Antibody Recognition of a Bacterial Host Attachment Protein

The most distinctive feature of this site is a histidine near the end of the target chain, exposed on a loop and met by both chains of the antibody. The target is a host attachment protein from an unclassified member of Candidatus Peregrinibacteria, and the binder is an antibody Fv. Every structure and every binding effect described here is computed by a prediction model, not measured in a laboratory.

Target sequence: MHTFTGIWIDHEKAFVIKSNKVAEMTIEKLTSEVEPHHKGGHDDGEHQTIVNQNRHDERRHNQMKAFSREVMARLQDTDEIVIFGPGTAKHEFKNVLEENKALAGKIKGLESADDCTEAELKEFMKNYFHLPQD

Starting antibody, heavy and light chains: VH: QVQLQQPGADLVRPGVSVKLSCKASGYTFDFDYANWVKQRPGQGLEWIGMILPDTGQTRLSQKFKDKATLTVDKSSSTAYMQLSSPTSEDSAVYYCARPGQQGFGLAYWGQGTLVTVSA VL: DIVLTQSPASLTVSLGQRATISCRASKSLQILSLNFLEWYQQKPGQPPKLLIYRASRLASGIPARFSGSGSRTDFTLTINPVEADDVATYYCQQTLRQPYTFGGGTKLEIK

Predicted complex (target, then binder):
């Protein structure tokens, strides 16, 4: 059975939307452990602040890779993938998927999207993949 | 190479149902909607409906719900549209078409079948 | 049903000029960042040919002198520069909500 998966993703969460052209869509929410971005430095500790930002950025990058692999584990039985969401997380996730040759060829699109409701996710999927509309 | 093959013409007597065919090759027939589009001479395009060959599920424009019946034969990779009780208003070119790999635009079209409903 | 209104109904331009064709929808065609509107070219005796999908994306094999723009309810097909091969009728289609309706068409002619 031909299956479609949409991944809405940012640095805090992902929605995994699965469908085939027969059954109801399912939506699974995954929550990331990626730490929030630092809001800036302080002039009294400029060197130490720069080193701390580099360590934080490296940890955030590794946390996002780990989150991306958790989301990728939900794609084992999918035939077509669309990735969407705000900001850079969707590009980071796509890069992780492309390391897997079996999944790379299944990526059908990378789309910008603001934060959205489950109803909006379902409507997006229906129109993106020509799924049944009620 | 994706191809949608349609007969070029069909001459039909009023009231005698006609079944139009669209034979597909060069893609996976079962998983893409086969769409049907009507165009009367000198007129615009009109979406009739579509069928998913995998399940036989159809979606029809309300205007055509009592006029058109969509079916498929998966073994021959052929989509069909039957026009019931044809009148002169049904004289038109009927296209089959399907979406491309990305997006919902109809990237592949048959050459169309000209249906002429005689008096 | 979503109604698509194209304007003008016909358009005459000189070779090398810009042609602009409008499609207005009775309802927004936008879901998130995507607009579900397609443009087609049709020459006499031929099936339609996909030019633009999702309002602004160039279909495979289509020259870059074709472009699409707009969002929500107002969309534009631009041909720049117009060449002799562009004599045709142009249609928009919405693919947001069934029935997937077409615009009435715009006939492009060259002086």
């Amino acid at each position: 059975m031909h299956t479609f998966t949409g991944i809405w993703i940012d640095h805090e969460k992902a929605f995994v939307i699965k469908s085939n052209k027969v059954a109801e869509m399912t939506i699974e929410k995954l929550t990331s452990e990626v730490e929030p971005h630092h809001k800036g430095g302080h002039d009294d500790g400029e060197h130490q602040t720069i080193v701390n930002q580099n360590r934080h950025d490296e940890r955030r990058h590794n946390q996002m890779k780990a989150f991306s692999r958790e989301v990728m584990a939900r794609l084992q039985d999918t035939d077509e993938i669309v990735i969407f969401g705000p900001g850079t997380a969707k590009h980071e996730f796509k890069n992780v998927l492309e390391e897997n040759k079996a999944l790379a060829g299944k990526i059908k699109g990378l789309e910008s999207a603001d934060d959205c409701t489950e109803a909006e996710l379902k409507e997006f999927m229906k129109n993106y993949f020509h799924l049944p509309q009620d | 190479q994706v191809q949608l093959q349609q007969p070029g013409a069909d001459l039909v007597r009023p009231g005698v149902s006609v079944k139009l065919s669209c034979k597909a090759s060069g893609y996976t027939f079962d998983f893409d909607y086969a769409n049907w589009v009507k165009q009367r001479p000198g007129q615009g395009l009109e979406w009739i409906g579509m069928i998913l060959p995998d399940t036989g599920q159809t979606r029809l424009s309300q205007k055509f719900k009592d006029k058109a019946t969509l079916t498929v034969d998966k073994s021959s990779s052929t989509a069909y549209m039957q026009l019931s009780s044809p009148t002169s208003e049904d004289s038109a070119v009927y296209y089959c078409a399907r979406p491309g790999q990305q997006g919902f635009g109809l990237a592949y079209w048959g050459q169309g079948t000209l249906v002429t409903v005689s008096a | 049903d979503i109604v698509l209104t194209q304007s003008p109904a016909s358009l005459t331009v000189s070779l090398g000029q810009r042609a602009t064709i409008s499609c207005r929808a009775s309802k927004s065609l936008q879901i998130l960042s995507l607009n579900f509107l397609e443009w087609y070219q049709q020459k006499p005796g031929q099936p339609p040919k996909l030019l633009i999908y999702r309002a602004s994306r160039l279909a495979s094999g289509i020259p870059a002198r074709f472009s699409g723009s707009g969002s929500r309810t107002d969309f534009t097909l631009t041909i720049n520069p117009v060449e002799a091969d562009d004599v045709a009728t142009y249609y928009c289609q919405q693919t947001l909500r069934q029935p997937y309706t077409f615009g009435g068409g715009t006939k492009l002619e060259i002086k």

Residues are numbered sequentially along each chain as shown. The histidine is target H130, and its loop continues through L131, P132, Q133 and D134. Beside it lie a helix carrying E123, F124, N127 and Y128, a strand with E111 and S112, and a loop containing K21 and V22. The site therefore mixes an aromatic, partly greasy surface with acidic patches and one prominent lysine.

In the starting model, heavy Y33 and F104 and light Y100 all contact H130. Light L32 reaches F84, A113, C116 and F124. Light R54 and R57 form salt bridges with E111, and light R97 forms one with E123. Each mutant below is compared with the parent sequence, meaning the best design so far.

1. The first mutant carries light I31→L, in CDR-L1. Annotation for this mutation: predicted affinity-enhancing, by a plain margin, so it joins the parent sequence. I31 sits against target E123, F124 and N127; L31 keeps the first two and exchanges N127 for E120. Elsewhere, heavy L52 reaches P132, heavy R59 reaches Q133 and heavy Q102 hydrogen-bonds to Y128, while light S33 loses its contacts with S112. Leucine is as greasy as isoleucine but branches differently, which may suit this helix better. The contacts alone do not settle the matter.

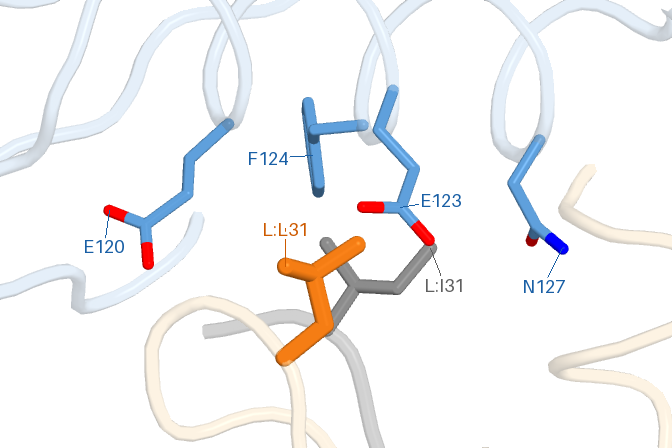
Close-up of light I31→L with target residues E120, E123, F124 and N127; the old side chain is gray, the new one orange and the target blue. These views use one predicted model apiece and draw its polar contacts as dashes; the text follows the consensus of the predictions, so the two can differ.

2. The next mutant carries heavy F104→L, in CDR-H3. Change: F104→L. Modelled effect on the binder's hold on the target: much looser. The parent sequence stays as it was. F104 lies against target N127, H130 and Q133. With leucine the model finds no dependable placement for the antibody, so there are no new contacts to compare. Leucine is smaller and lacks an aromatic ring, and that loss is a likely contributor.

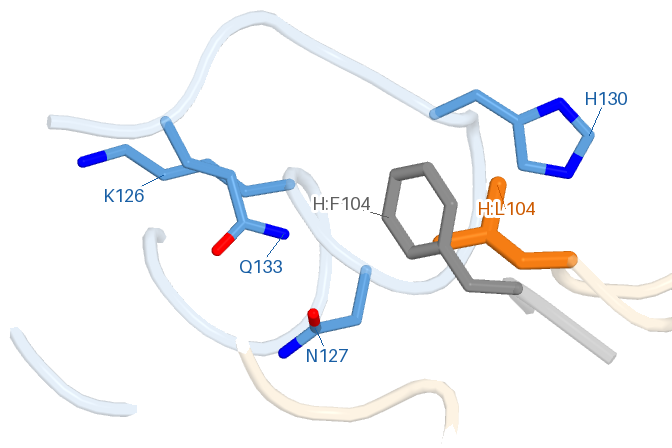
Close-up of heavy F104→L with target residues K126, N127, H130 and Q133.

3. This mutant combines two CDR-H3 mutations, heavy P99→L and heavy Q102→K. Together on the binder, they put predicted binding down against the parent sequence, which is kept. L99 still touches target H130, as P99 does. Q102 hydrogen-bonds to the backbone of K108 and to Y128, and also rests against Y128; K102 holds none of this steadily. Heavy D32 also loses its hydrogen bond to H130. The missing Q102 contacts are the more visible local loss, but the pair cannot say which mutation matters more.

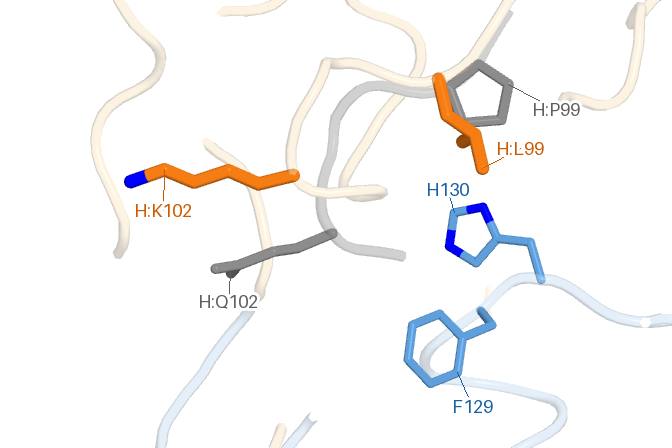
Close-up of heavy Q102→K and P99→L, the old binder laid onto the new pose, with target residues F129 and H130.

4. Here heavy P99→S stands alone. With P99→S, binding is predicted to weaken severely, and the parent sequence is unchanged. P99 makes a nonpolar contact with target H130. The serine mutant gets no reliable placement, so its own contacts stay unknown. Serine is small and polar, and probably offers H130 a poorer surface than proline does.

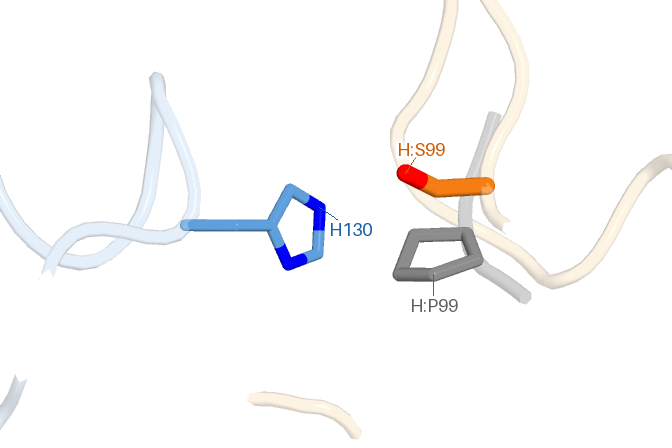
Close-up of heavy P99→S with target residue H130.

5. Two loops change at once: heavy D32→S in CDR-H1 and heavy G100→T in CDR-H3. Annotation for the pair: predicted strongly affinity-reducing, so neither is carried forward. D32 hydrogen-bonds to target H130 and lies against it, while G100 only grazes the same residue. The mutant has no trustworthy pose. Serine is shorter than aspartate and carries no charge, which may cost the contact with H130, but the added bulk at G100 could equally be to blame.

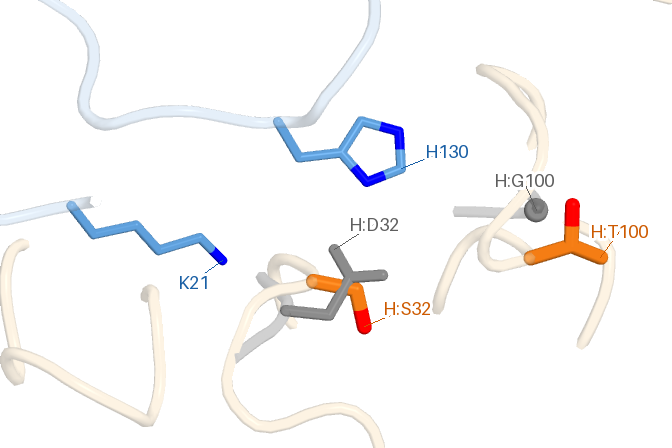
Close-up of heavy D32→S and G100→T, the mutant laid onto the earlier design's pose, with target residues K21 and H130.

6. This mutant trims two greasy side chains in CDR-L1, light L32→V and light F36→L. Change: L32→V with F36→L. Computed effect on the binder's hold on the target: neither tighter nor looser. The parent sequence is retained. L32 touches target F84, A113, C116, E120 and F124; V32 keeps A113, C116 and F124. At the other position, leucine keeps the contact with N127 that phenylalanine makes. Both replacements remain nonpolar, which may be why the model tolerates them together.

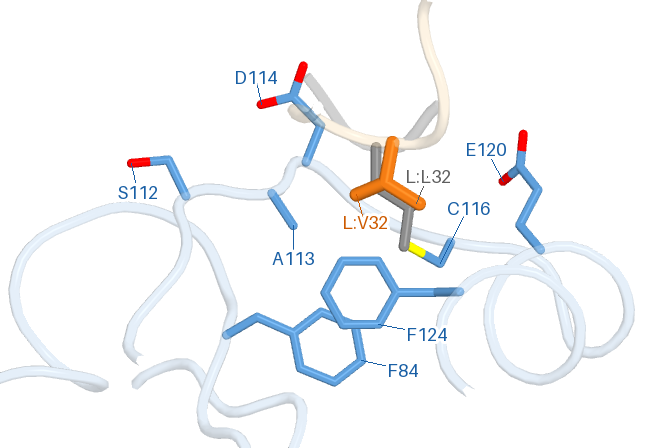
Close-up of light L32→V with target residues F84, S112, A113, D114, C116, E120 and F124.

7. Heavy Q57→I in CDR-H2 is paired with heavy Q102→N in CDR-H3. On the binder, the two put expected binding down against the parent sequence, which stands. Q57 touches target P132 and hydrogen-bonds to the backbone of Q133; I57 turns to V22 instead. N102 merely brushes K108 and Y128, where Q102 has hydrogen bonds. Isoleucine's side chain cannot hydrogen-bond and asparagine's is shorter than glutamine's, so both mutations plausibly cost something. Their shares cannot be separated.

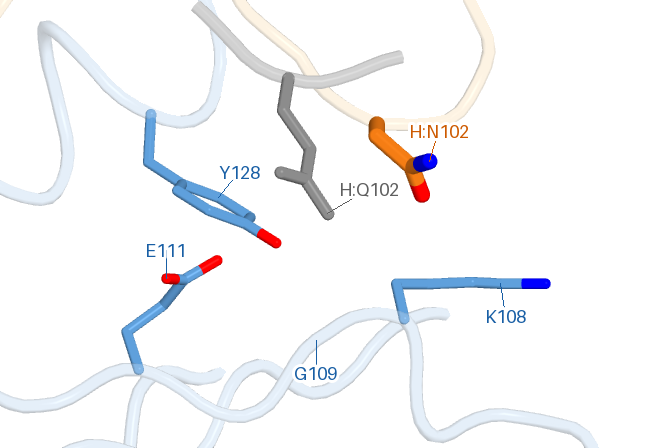
Close-up of heavy Q102→N with target residues K108, G109, E111 and Y128.

8. The next pair is heavy D32→L in CDR-H1 and heavy G103→Q in CDR-H3. With both mutations, predicted binding weakens by a large margin, and the parent sequence remains. D32 hydrogen-bonds to target H130, and G103 reaches the same histidine with a hydrogen bond from its own backbone. No dependable pose emerges for the mutant. Leucine cannot replace the aspartate's hydrogen bond, and glutamine adds bulk where glycine has no side chain. Either change, or both, may be responsible.

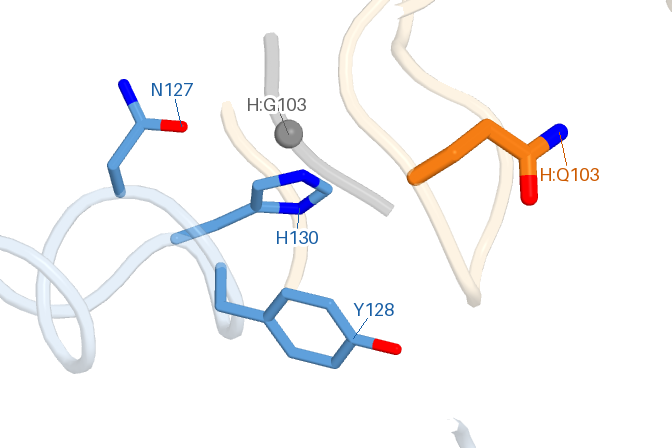
Close-up of heavy G103→Q, the mutant laid onto the earlier design's pose, with target residues N127, Y128 and H130.

9. A single mutation follows in CDR-L3, light Q98→N. Annotation for Q98→N: predicted strongly affinity-reducing, so the glutamine stays. Q98 has only a light contact with target Q133, and N98 has no steady contact at all. Around it, heavy Y33 and Q57 lose their hydrogen bonds to the backbone of Q133, while light S33 gains one to the backbone of S112. Asparagine has a shorter side chain and may fall short of the loop. Still, so small a local contact does not explain so large an effect.

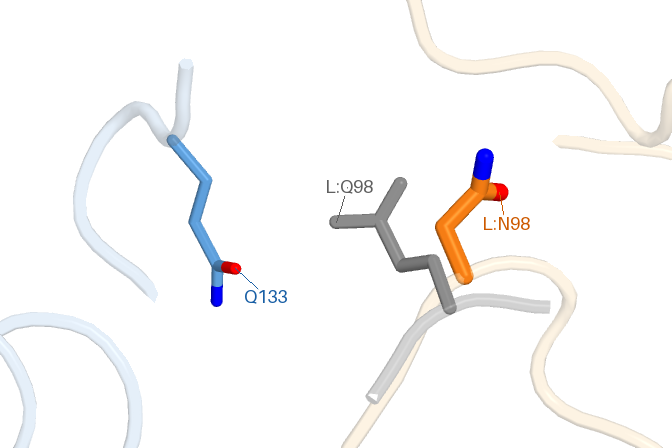
Close-up of light Q98→N with target residue Q133.

10. Heavy Q102→A now tests that CDR-H3 position alone. Change: Q102→A. Modelled effect on the binder's hold on the target: looser. The parent sequence keeps its glutamine. The hydrogen bonds to the backbone of target K108 and to Y128 disappear, leaving A102 with slight contact to both residues. The whole pose shifts too: light Q98 gains a hydrogen bond to the backbone of L131, while heavy D32 loses its own to H130. Alanine's side chain has no polar group, so the lost hydrogen bonds are a reasonable, though partial, explanation.

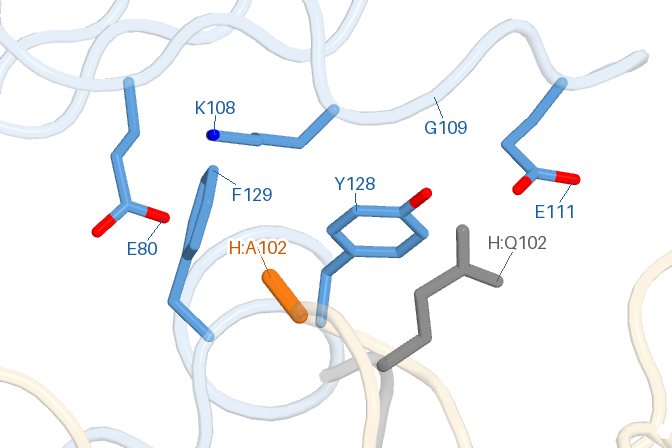
Close-up of heavy Q102→A with target residues E80, K108, G109, E111, Y128 and F129.

11. Two light-chain mutations come together, S33→I in CDR-L1 and T95→S in CDR-L3. On the binder, the pair leaves predicted binding flat against the parent sequence, which is not replaced. S33 lightly touches target S112, A113 and D114; I33 contacts the first two more fully. T95 gives N127 a backbone hydrogen bond, whereas S95 only skims it. The pose also shifts, moving heavy Y33 from H130 to P132. Gains and losses may simply cancel, but the contacts cannot prove it.

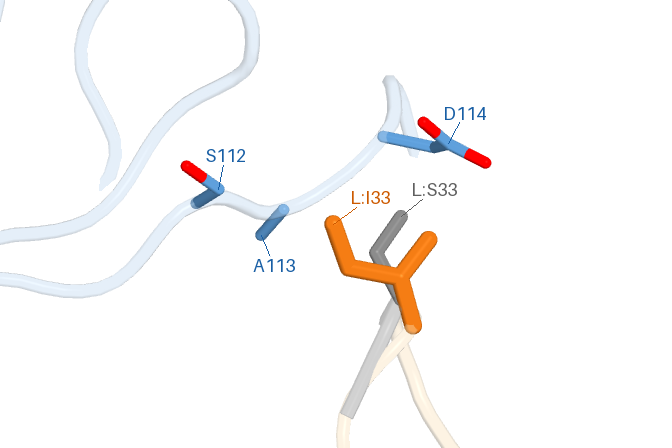
Close-up of light S33→I with target residues S112, A113 and D114.

12. This mutant joins heavy F104→W in CDR-H3 to light S33→N in CDR-L1. With the two together, binding is predicted to weaken, and the parent sequence is kept. W104 still touches target N127 and H130 and adds a hydrogen bond to N127, but it loses Q133. N33 makes fuller contact with S112 than S33 does. Both local pictures look respectable, so they do not explain the result. Tryptophan's greater size may disturb the fit, since heavy L52 and Q57 both lose P132.

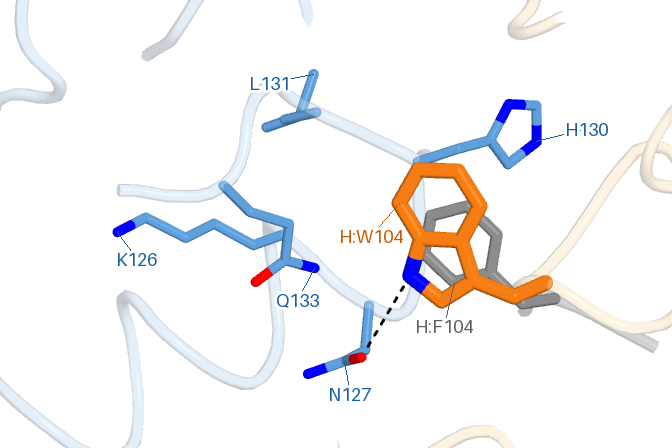
Close-up of heavy F104→W with target residues K126, N127, H130, L131 and Q133.

13. Heavy P99→I in CDR-H3 is combined with light Y100→W in CDR-L3. Annotation for the pair: predicted affinity-enhancing, by a plain margin, and both mutations enter the parent sequence. I99 keeps the contact with target H130. Y100 only skims Q133, while W100 rests against H130. Heavy Y33 and M50 now meet P132, although heavy D32 gives up its hydrogen bond to H130. Tryptophan's larger aromatic surface probably helps cover the histidine, but the gain belongs to the pair, as neither mutation is tested alone.

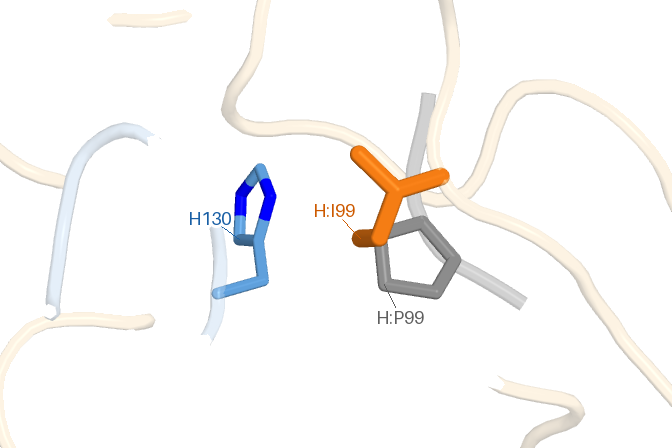
Close-up of heavy P99→I with target residue H130.

14. The next mutant carries heavy Y33→G in CDR-H1 and light F36→L in CDR-L1. Change: Y33→G with F36→L. Computed effect on the binder's hold on the target: tighter, by a plain margin. Both join the parent sequence. Y33 hydrogen-bonds to the backbone of target K21 and touches P132; G33 does neither. F36 touches F124 and N127, and L36 only grazes N127. In exchange, heavy D54 forms a salt bridge with K21, heavy T55 also contacts K21, and heavy L52 moves to P132. Removing the bulky tyrosine may make room for the opposite charges to meet. The pair does not show how much each mutation contributes.

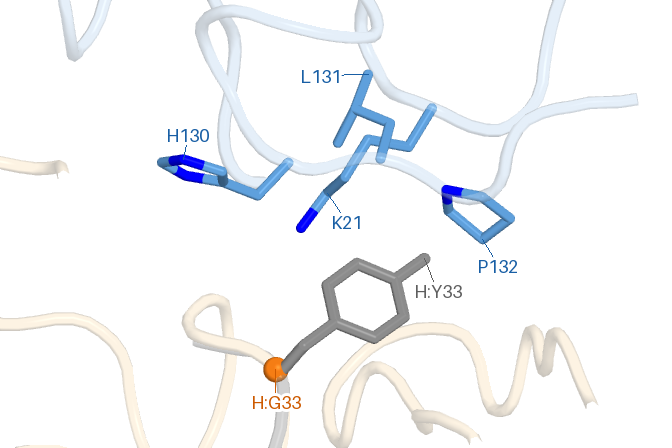
Close-up of heavy Y33→G with target residues K21, H130, L131 and P132.

15. The last mutant combines light L34→H in CDR-L1 with light Q98→W in CDR-L3. On the binder, they put expected binding down against the parent sequence, so neither is kept. L34 touches target E111 and Y128; H34 instead contacts F124 and hydrogen-bonds to the backbone of S112. Q98 holds the backbones of L131 and Q133 with side-chain hydrogen bonds and gives Q133 another from its own backbone. W98 keeps only the one to L131, while touching H130, L131 and P132. The lost hydrogen bonds to Q133 may outweigh the added aromatic surface, though L34→H may also contribute.

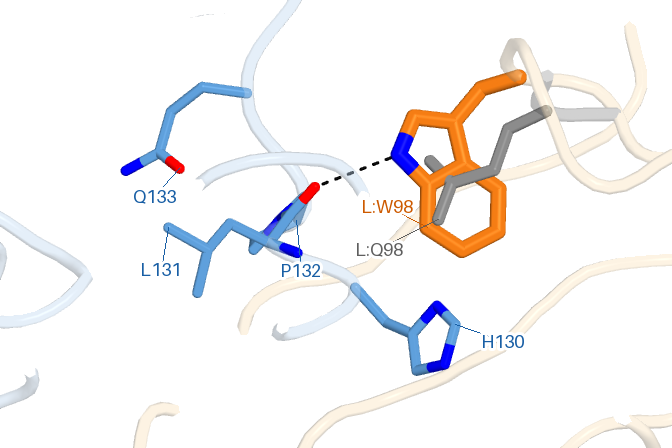
Close-up of light Q98→W with target residues H130, L131, P132 and Q133.

The best design overall is therefore the mutant from paragraph 14, with heavy Y33→G and P99→I and light I31→L, F36→L and Y100→W. It is predicted to bind far better than the starting antibody, and the model is moderately confident in its interface.

Final antibody, heavy and light chains: VH: QVQLQQPGADLVRPGVSVKLSCKASGYTFDFDGANWVKQRPGQGLEWIGMILPDTGQTRLSQKFKDKATLTVDKSSSTAYMQLSSPTSEDSAVYYCARIGQQGFGLAYWGQGTLVTVSA VL: DIVLTQSPASLTVSLGQRATISCRASKSLQLLSLNLLEWYQQKPGQPPKLLIYRASRLASGIPARFSGSGSRTDFTLTINPVEADDVATYYCQQTLRQPWTFGGGTKLEIK

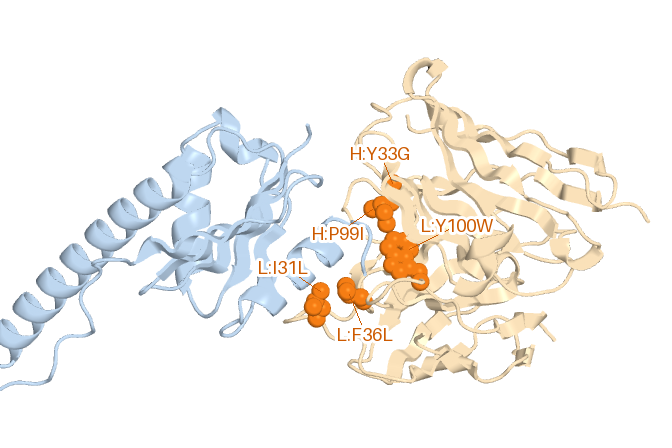
The whole final complex, with the target pale blue, the binder pale orange and the side chains that differ from the start shown as orange spheres.

What does this target want from a binder? Around H130, the predictions favor nonpolar and aromatic surface. Heavy 99 should stay greasy: serine is heavily penalized, while isoleucine belongs to a favored pair. Leucine appears only beside an unfavorable change at 102, so its own merit is unclear. Light 100 suits tryptophan, again on the evidence of a pair. Heavy 104 favors phenylalanine: leucine alone is much worse, and tryptophan fares worse in company.

Two glutamines deserve care. At light 98, asparagine alone is strongly disfavored and tryptophan sits in a losing pair, so keep the side chain that can reach the loop's backbone. At heavy 102, alanine alone weakens predicted binding, and lysine and asparagine appear in weaker pairs. Glutamine is the safer choice, even though the final model shows no notable contact there.

Charge should be matched to the site. Acidic E111 and E123 meet light R54 and R97, while basic K21 meets heavy D54; none of these three binder residues is mutated here, so their value is inferred from the contacts. Leave heavy D32, G100 and G103 alone unless each can be tested singly, because the pairs that change them fail badly. The D32 hydrogen bond to H130 is not essential in every pose, however, since it also vanishes in a favored mutant.

Along the helix, light 31 favors leucine, the one gain isolated to a single mutation. Light 32 and 36 seem to accept smaller greasy residues, and light 33 may tolerate isoleucine. Finally, heavy 33 need not be large: glycine there, tested with a second mutation, accompanies better predicted contact between CDR-H2 and K21. Above all, avoid polar replacements at heavy 99, loss of the ring at heavy 104 and a shortened side chain at light 98.